# Designing a nanobody against a Mycobacterium class-III aminotransferase

The target, an aminotransferase class-III family protein from Mycobacterium: MIEADGLIARAAEYGRYLRARLDELAAEFPGLVLDVRGRGLMCAFSLPTTTDRDELIRRLWQRRVIVLPSGSDSVRFRPALTVSRAEIDEAAEAVRHAVEDLA

The starting nanobody, numbered sequentially like the target: QVQLVESGGGLVRTGGSLRLSCAASGSISNIIAMKWYRQAPGLQREWIATIRTKYGPAYASSVEGRFTGSRENEETVYLYLNNLEPEDTAVYYCEVAFRGSRERYWGQGTQVTVSS

Co-folded model of the target and the binder:
Amino acid sequence: MIEADGLIARAAEYGRYLRARLDELAAEFPGLVLDVRGRGLMCAFSLPTTTDRDELIRRLWQRRVIVLPSGSDSVRFRPALTVSRAEIDEAAEAVRHAVEDLA
Amino acid sequence: QVQLVESGGGLVRTGGSLRLSCAASGSISNIIAMKWYRQAPGLQREWIATIRTKYGPAYASSVEGRFTGSRENEETVYLYLNNLEPEDTAVYYCEVAFRGSRERYWGQGTQVTVSS
């Protein structure tokens, strides 16, 4: 079994899945979810201001989703290589709710 | 069942200004944002501004610095169009969304025509 190659391929696939969920949010909330980007599971996006970014992080932590600050206005995800599709869906929904609160 | 009425469009010369308004009525509780879009003939609708309740507005780069949005109350927003150019000619639409819903509601639009 090629466990390491399988995890790398899976991370790329699930990274594209996470990216697609974030792209959907950018379309749903134009002007709020900006500059969706990423490599594998390392996805990021920006908000209009540092205040928006800090508030998003706080609201996500309240929903048990940990994202990290990146630069002045961005957040980044750092899921484990073993993250499940269900966990990605749960995180994306938490982001959706948190962004609704900023709208 | 929400109704949106855009108004304030008209014919102006290049460099002119207009104020558009959007009024929502009906079941308006839980409105999270009111947005402005425009659609020029033969083109797709273009997002131009998002007017929020608690935070400042956001703008598309194509209109930033020329258009200013404001919120009068929970059901009424304005869009001030300044330094208008012929390419700003379009039907301008307001859209509302509600917390927890992916359903979108649109008005009939208001025509803005900018002549040279």

All structures and binding effects described here are predicted by computation, and none has been measured.

## Round 1

What does R99G/G100A do to the starting design?

The variant scores far below it, with no reliable binding pose. In the binder's CDR3, Arg99 had rested against target Glu100 and formed a salt bridge with Asp101, while Gly100 hydrogen-bonded to that glutamate through its backbone. Losing the charge, crowding the glycine position or both could unseat the loop.

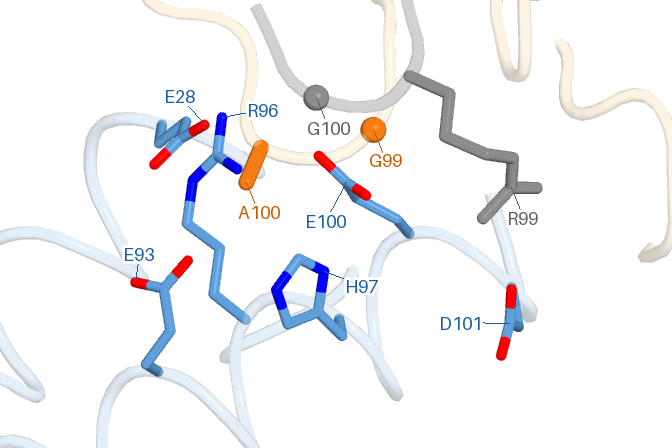
R99G/G100A laid onto the earlier pose near target Glu100 and Asp101, with old side chains gray, new ones orange and target residues blue. Throughout, dashed lines are the polar contacts of just the one model drawn; a bond that most other predictions lack is treated as absent in the text.

## Round 2

How does Y55R/G100L compare with the starting design?

It scores far below, and its placement is also uncertain. The CDR2 ring of Tyr55 had lain against target Leu102, a hydrophobic partner less suited to arginine. Both rounds so far replace binder Gly100, which suggests little room for a side chain there, though neither isolates the swap.

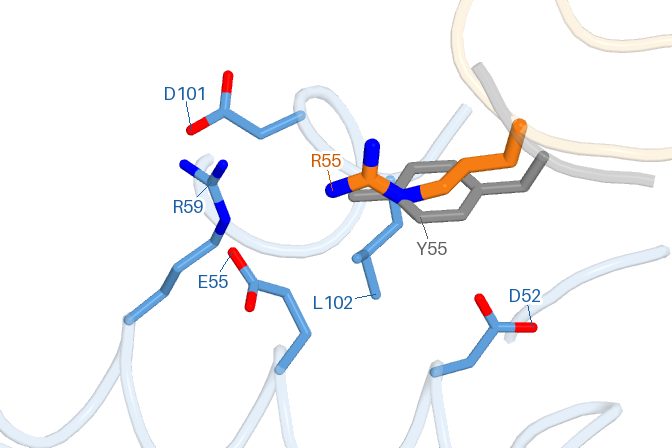
Y55R near target Asp52, Arg59 and Leu102.

## Round 3

What follows from A58L/R99Y/S101L?

The score stays about level, and the starting design remains the running best. Binder Leu58 trades alanine's contact with target Gly31 for Leu32 and Pro48. In CDR3, Tyr99 still meets target Glu100 but cannot form the salt bridge, and Leu101 lacks serine's backbone hydrogen bond to target Arg96. New hydrophobic packing may offset the lost polar contacts.

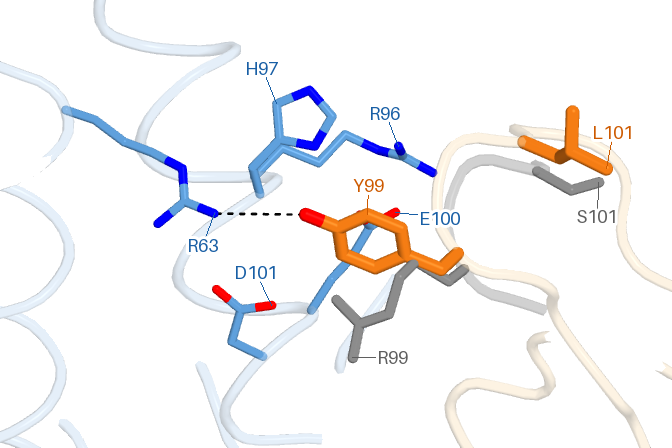
R99Y/S101L near target Arg96, Glu100 and Asp101.

## Round 4

Where does T53N/F98L land?

It scores above the starting design and becomes the running best. CDR2 position 53 only grazes target Ala103 before and after, and CDR3 position 98 goes from brushing target Glu100 to making no consistent contact. The benefit may be indirect: binder Ile32 now reaches target Phe29, and binder Arg99 adds a hydrogen bond to the backbone of target Glu100. Both swaps carry forward.

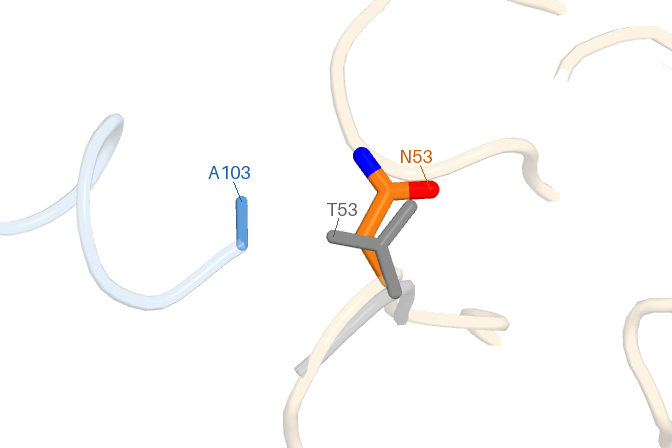
T53N beside target Ala103.

## Round 5

What happens with K35F/A58P/R102A?

This variant scores about the same as the running best and is set aside. In CDR1, Phe35 keeps lysine's contact with target Pro30, while CDR2 Pro58 adds target Pro48 to the Gly31 contact. Shortening binder Arg102 removes salt bridges to target Glu28 and Glu93, but also an unfavorable approach to positively charged Arg96. These gains and losses may cancel.

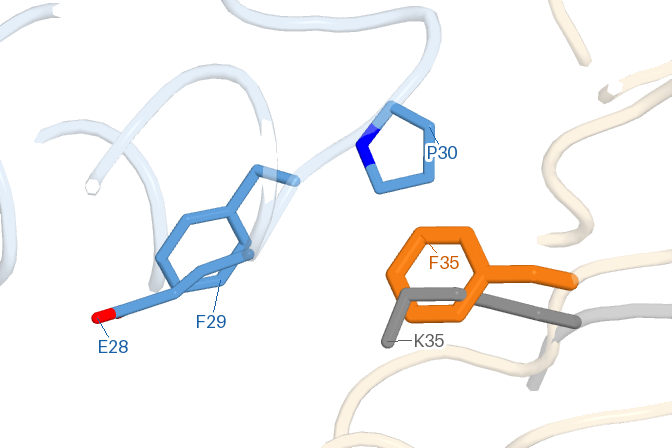
K35F beside target Glu28, Phe29 and Pro30.

## Round 6

How does N30G/A97L fare?

It scores below the running best. Binder position 30, in CDR1, stays off the target. In CDR3, Leu97 reaches target Phe29 where alanine made no lasting contact, but binder Ile32 leaves that ring and Ala33 loses target Ala103. The leucine may displace existing packing, and glycine may loosen CDR1.

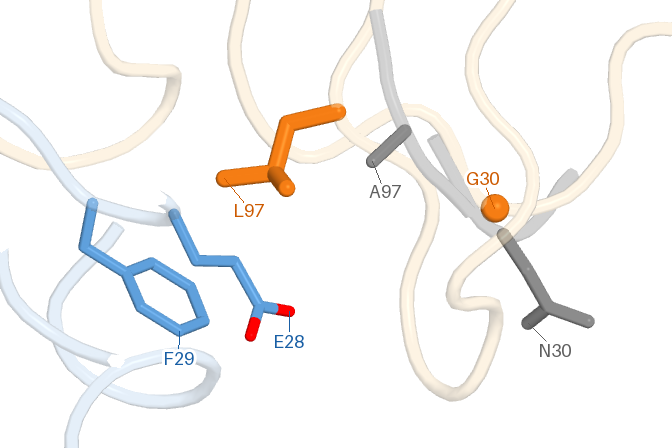
N30G/A97L with target Glu28 and Phe29.

## Round 7

What is the effect of I32R/R52D/R102I?

The design scores far below the running best and has no dependable pose. In CDR2, Arg52 had packed against target Leu32 and Ala103, hydrogen-bonded to the Leu102 backbone and paired with Asp52. Aspartate is shorter and would repel that acidic partner. The other swaps put a charge by target Phe29 and remove the binder's Arg102 salt bridges, so the cause may be shared.

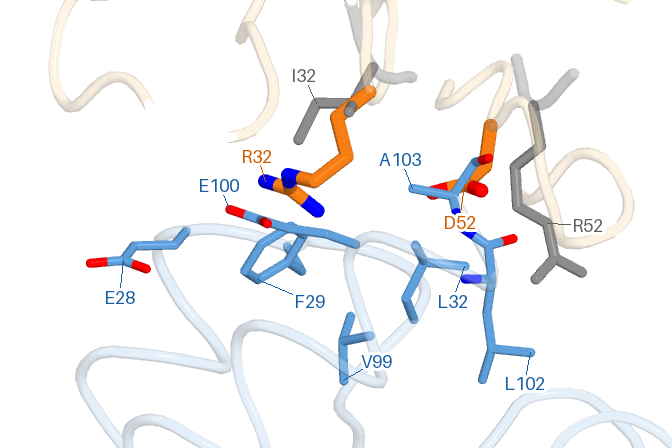
I32R/R52D laid onto the earlier pose near target Phe29, Leu32, Leu102 and Ala103.

## Round 8

And what of I32T/R52W/R102M at the same positions?

The result is a score far below the running best, with a shifted pose. Binder Trp52 spreads over target Phe29, Pro30, Leu32 and Ala103 but forms no salt bridge. Binder Thr32 only skims target Ala103, Met102 has no steady partner, and framework Trp47 loses target Gly31. Broad aromatic contact apparently cannot make up for what the two arginines and the isoleucine supplied.

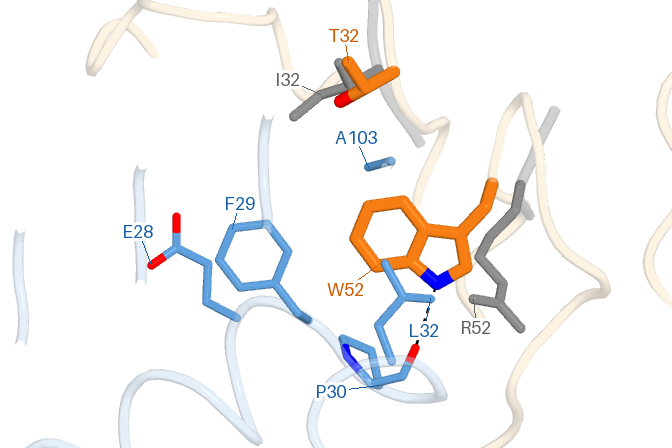
I32T/R52W near target Phe29, Pro30, Leu32 and Ala103, with the old binder laid onto the new pose.

## Round 9

What does I32L/A97L yield?

It yields a score below the running best. Binder Leu97 again takes up target Phe29, while binder position 32 moves from that ring to target Glu100 and Ala103. The binder's Ala33 loses its packing, and its Arg102 loses the salt bridge to target Glu28. The resemblance to round 6 makes A97L the likelier cause.

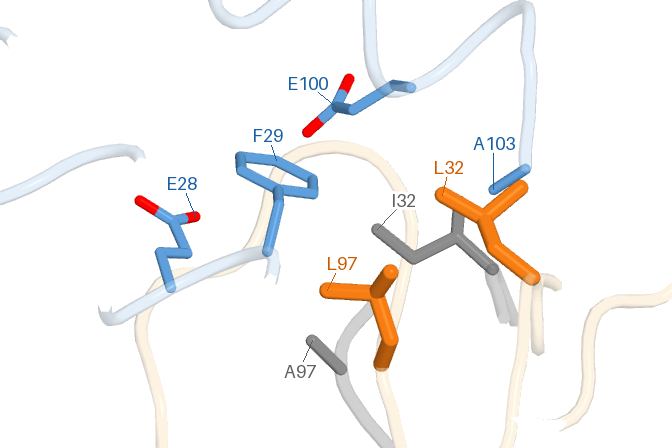
I32L/A97L near target Phe29, Glu100 and Ala103.

## Round 10

How does I32L/K35F/A58Q compare?

It scores above the running best and replaces it, with all three swaps retained. Binder Leu32 moves from target Phe29 to Glu100, while binder Phe35 covers both Phe29 and Pro30, where lysine reached only the proline. An aromatic ring plausibly suits this nonpolar pair. Binder Gln58 extends from target Gly31 to Pro48, and Thr50 gains target Leu32. The credit belongs to the combination, since I32L and K35F each appeared earlier without a gain.

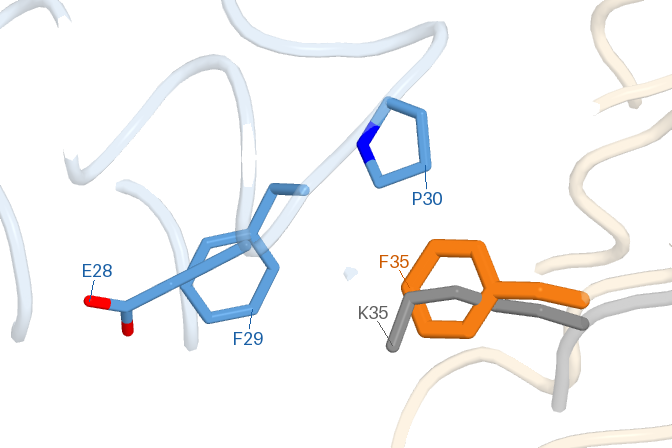
K35F next to target Glu28, Phe29 and Pro30.

## Round 11

What comes of R52F/S101Y?

The pair scores below the running best. Binder Phe52 preserves packing on target Leu32 and Ala103 but gives up the Asp52 salt bridge and the hydrogen bond to the Leu102 backbone. Binder Ser101 was by now marginal at the interface, and tyrosine finds no regular contact, so arginine's polar tip is probably the greater loss.

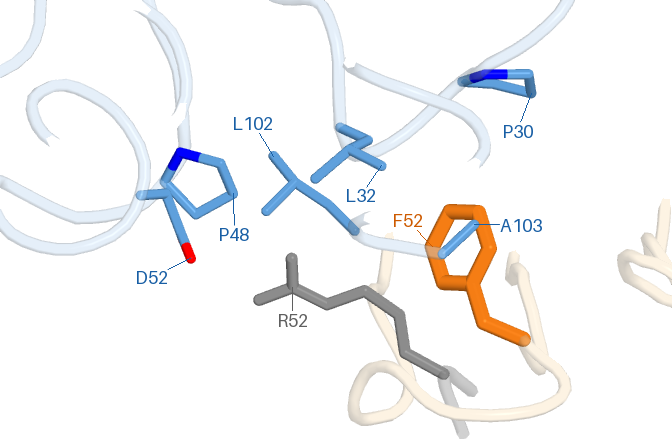
R52F among target Leu32, Asp52, Leu102 and Ala103.

## Round 12

Where does L32Y/Q58L stand?

Its score falls far below the running best. Binder Tyr32 adds target Phe29 and Ala103 to its Glu100 contact, and Leu58 adds target Leu32. Meanwhile, binder Ala33, Phe35 and Thr50 lose their packing on Ala103, Phe29 and Leu32, respectively. The new side chains seem to take over their neighbors' partners, perhaps with a poorer fit.

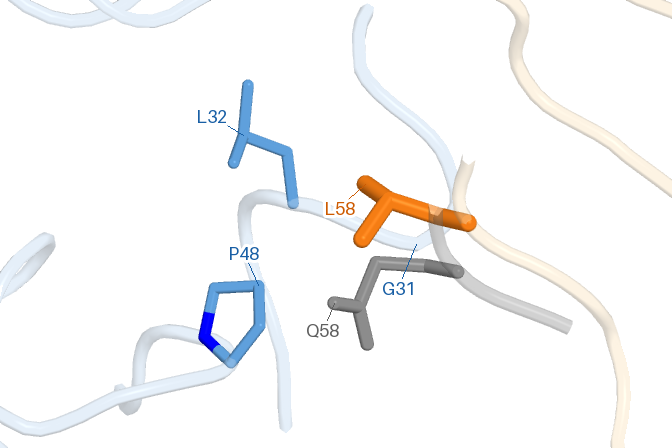
Q58L beside target Gly31, Leu32 and Pro48.

## Round 13

What does Y55D/R104T do?

It scores far below the running best. Binder Asp55 abandons tyrosine's packing on target Leu102 and brings a negative charge close to target Asp52. In CDR3, Arg104 had lain against target Glu28 and hydrogen-bonded to its backbone, and threonine does neither. Repulsion and lost reach could both contribute.

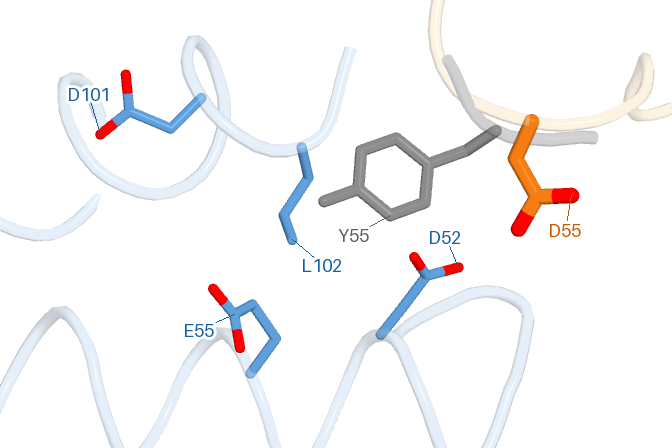
Y55D near target Asp52, Glu55 and Leu102.

## Round 14

How does N53T/Y55G turn out?

The score is essentially unchanged, and the running best stays. Binder Gly55 loses target Leu102, and binder Arg99 loses its salt bridge to target Asp101. Possibly in compensation, the backbones of binder Thr53 and Lys54 hydrogen-bond to that of target Ala103. The tyrosine is therefore dispensable in this setting, which hints that charge mattered in round 13.

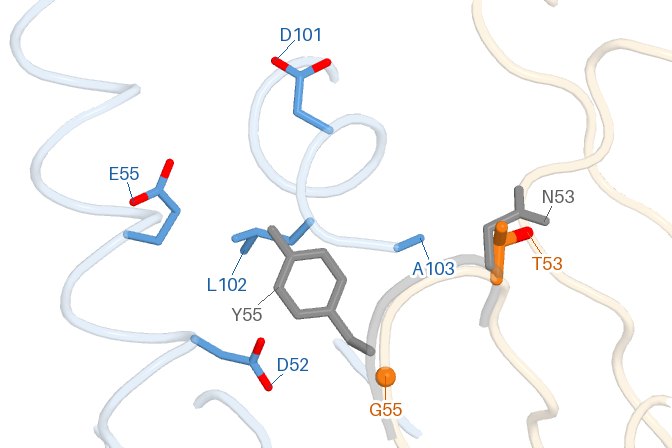
N53T/Y55G near target Asp52, Leu102 and Ala103.

## Round 15

What results from L32P/Y55F/R99Y?

This combination scores below the running best. Binder Phe55 keeps the contact with target Leu102, making it the mildest change. Binder Pro32 lets go of target Glu100 and may distort CDR1, while Tyr99 retains packing on that glutamate without the bridge to target Asp101. Either loss could explain the drop.

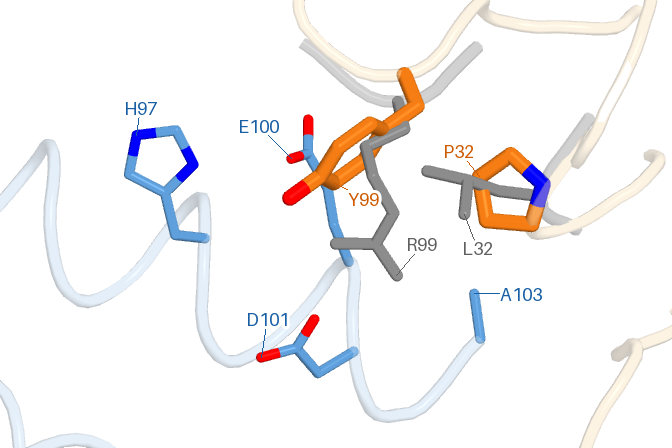
L32P/R99Y near target Glu100, Asp101 and Ala103.

## Round 16

How does R99Y/R104W perform?

It scores far below the running best. The new rings still pack against target Glu100 and Glu28, respectively, but the salt bridge to target Asp101 and the hydrogen bond to the Glu28 backbone disappear. This acidic surface seems to favor arginines. R99Y was tolerated in round 3, while both designs replacing binder Arg104 fell sharply, so that position may matter more.

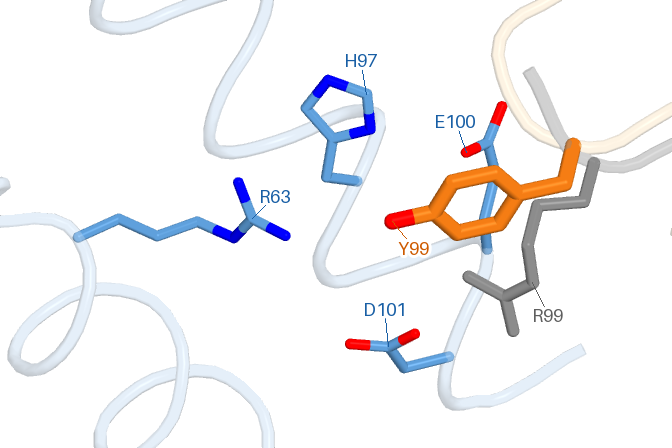
R99Y near target His97, Glu100 and Asp101.

## What the target wants

The best design comes from round 10, carries I32L/K35F/T53N/A58Q/F98L and scores far above the start, with a confidently predicted interface: QVQLVESGGGLVRTGGSLRLSCAASGSISNILAMFWYRQAPGLQREWIATIRNKYGPQYASSVEGRFTGSRENEETVYLYLNNLEPEDTAVYYCEVALRGSRERYWGQGTQVTVSS

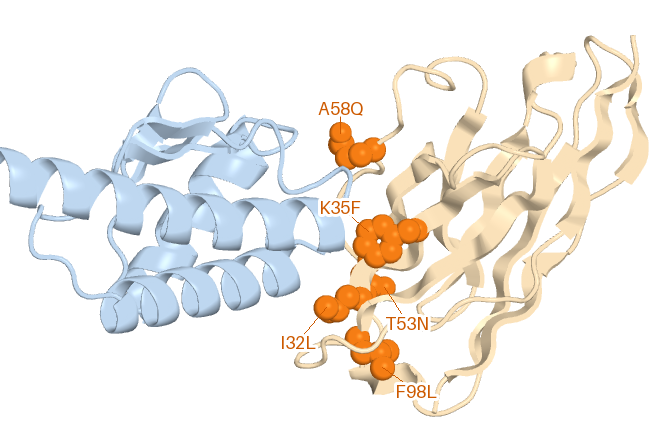
The final complex, with the target pale blue, the binder pale orange and side chains that differ from the start as orange spheres.

The predictions favor a binder that covers the target's Phe29–Leu32 loop with well-fitted packing. Binder Phe35 lies on Phe29 and Pro30, Trp47 on Pro30 and Gly31, and Gln58 on Gly31 and Pro48, while Thr50 hydrogen-bonds to the Pro30 backbone. At the target's C-terminal end, a medium aliphatic residue at binder position 32 and a small Ala33 suit Glu100 and Ala103.

Around that core, the predictions favor arginines facing acidic residues. Binder Arg52, which pairs with target Asp52, and Arg104, at target Glu28, have the strongest support, since every design replacing either lost ground. Binder Arg99 and Arg102 also form salt bridges, but each could be replaced in one combination without a net cost. Glycine appears best at binder position 100, where the backbone meets target Glu100.

The predictions disfavor acidic side chains near target Asp52, aromatic replacements for Arg52 or Arg104, and bulk at binder positions 32 or 97 that competes with existing packing. Every round combined swaps, so these preferences for single positions remain inferences.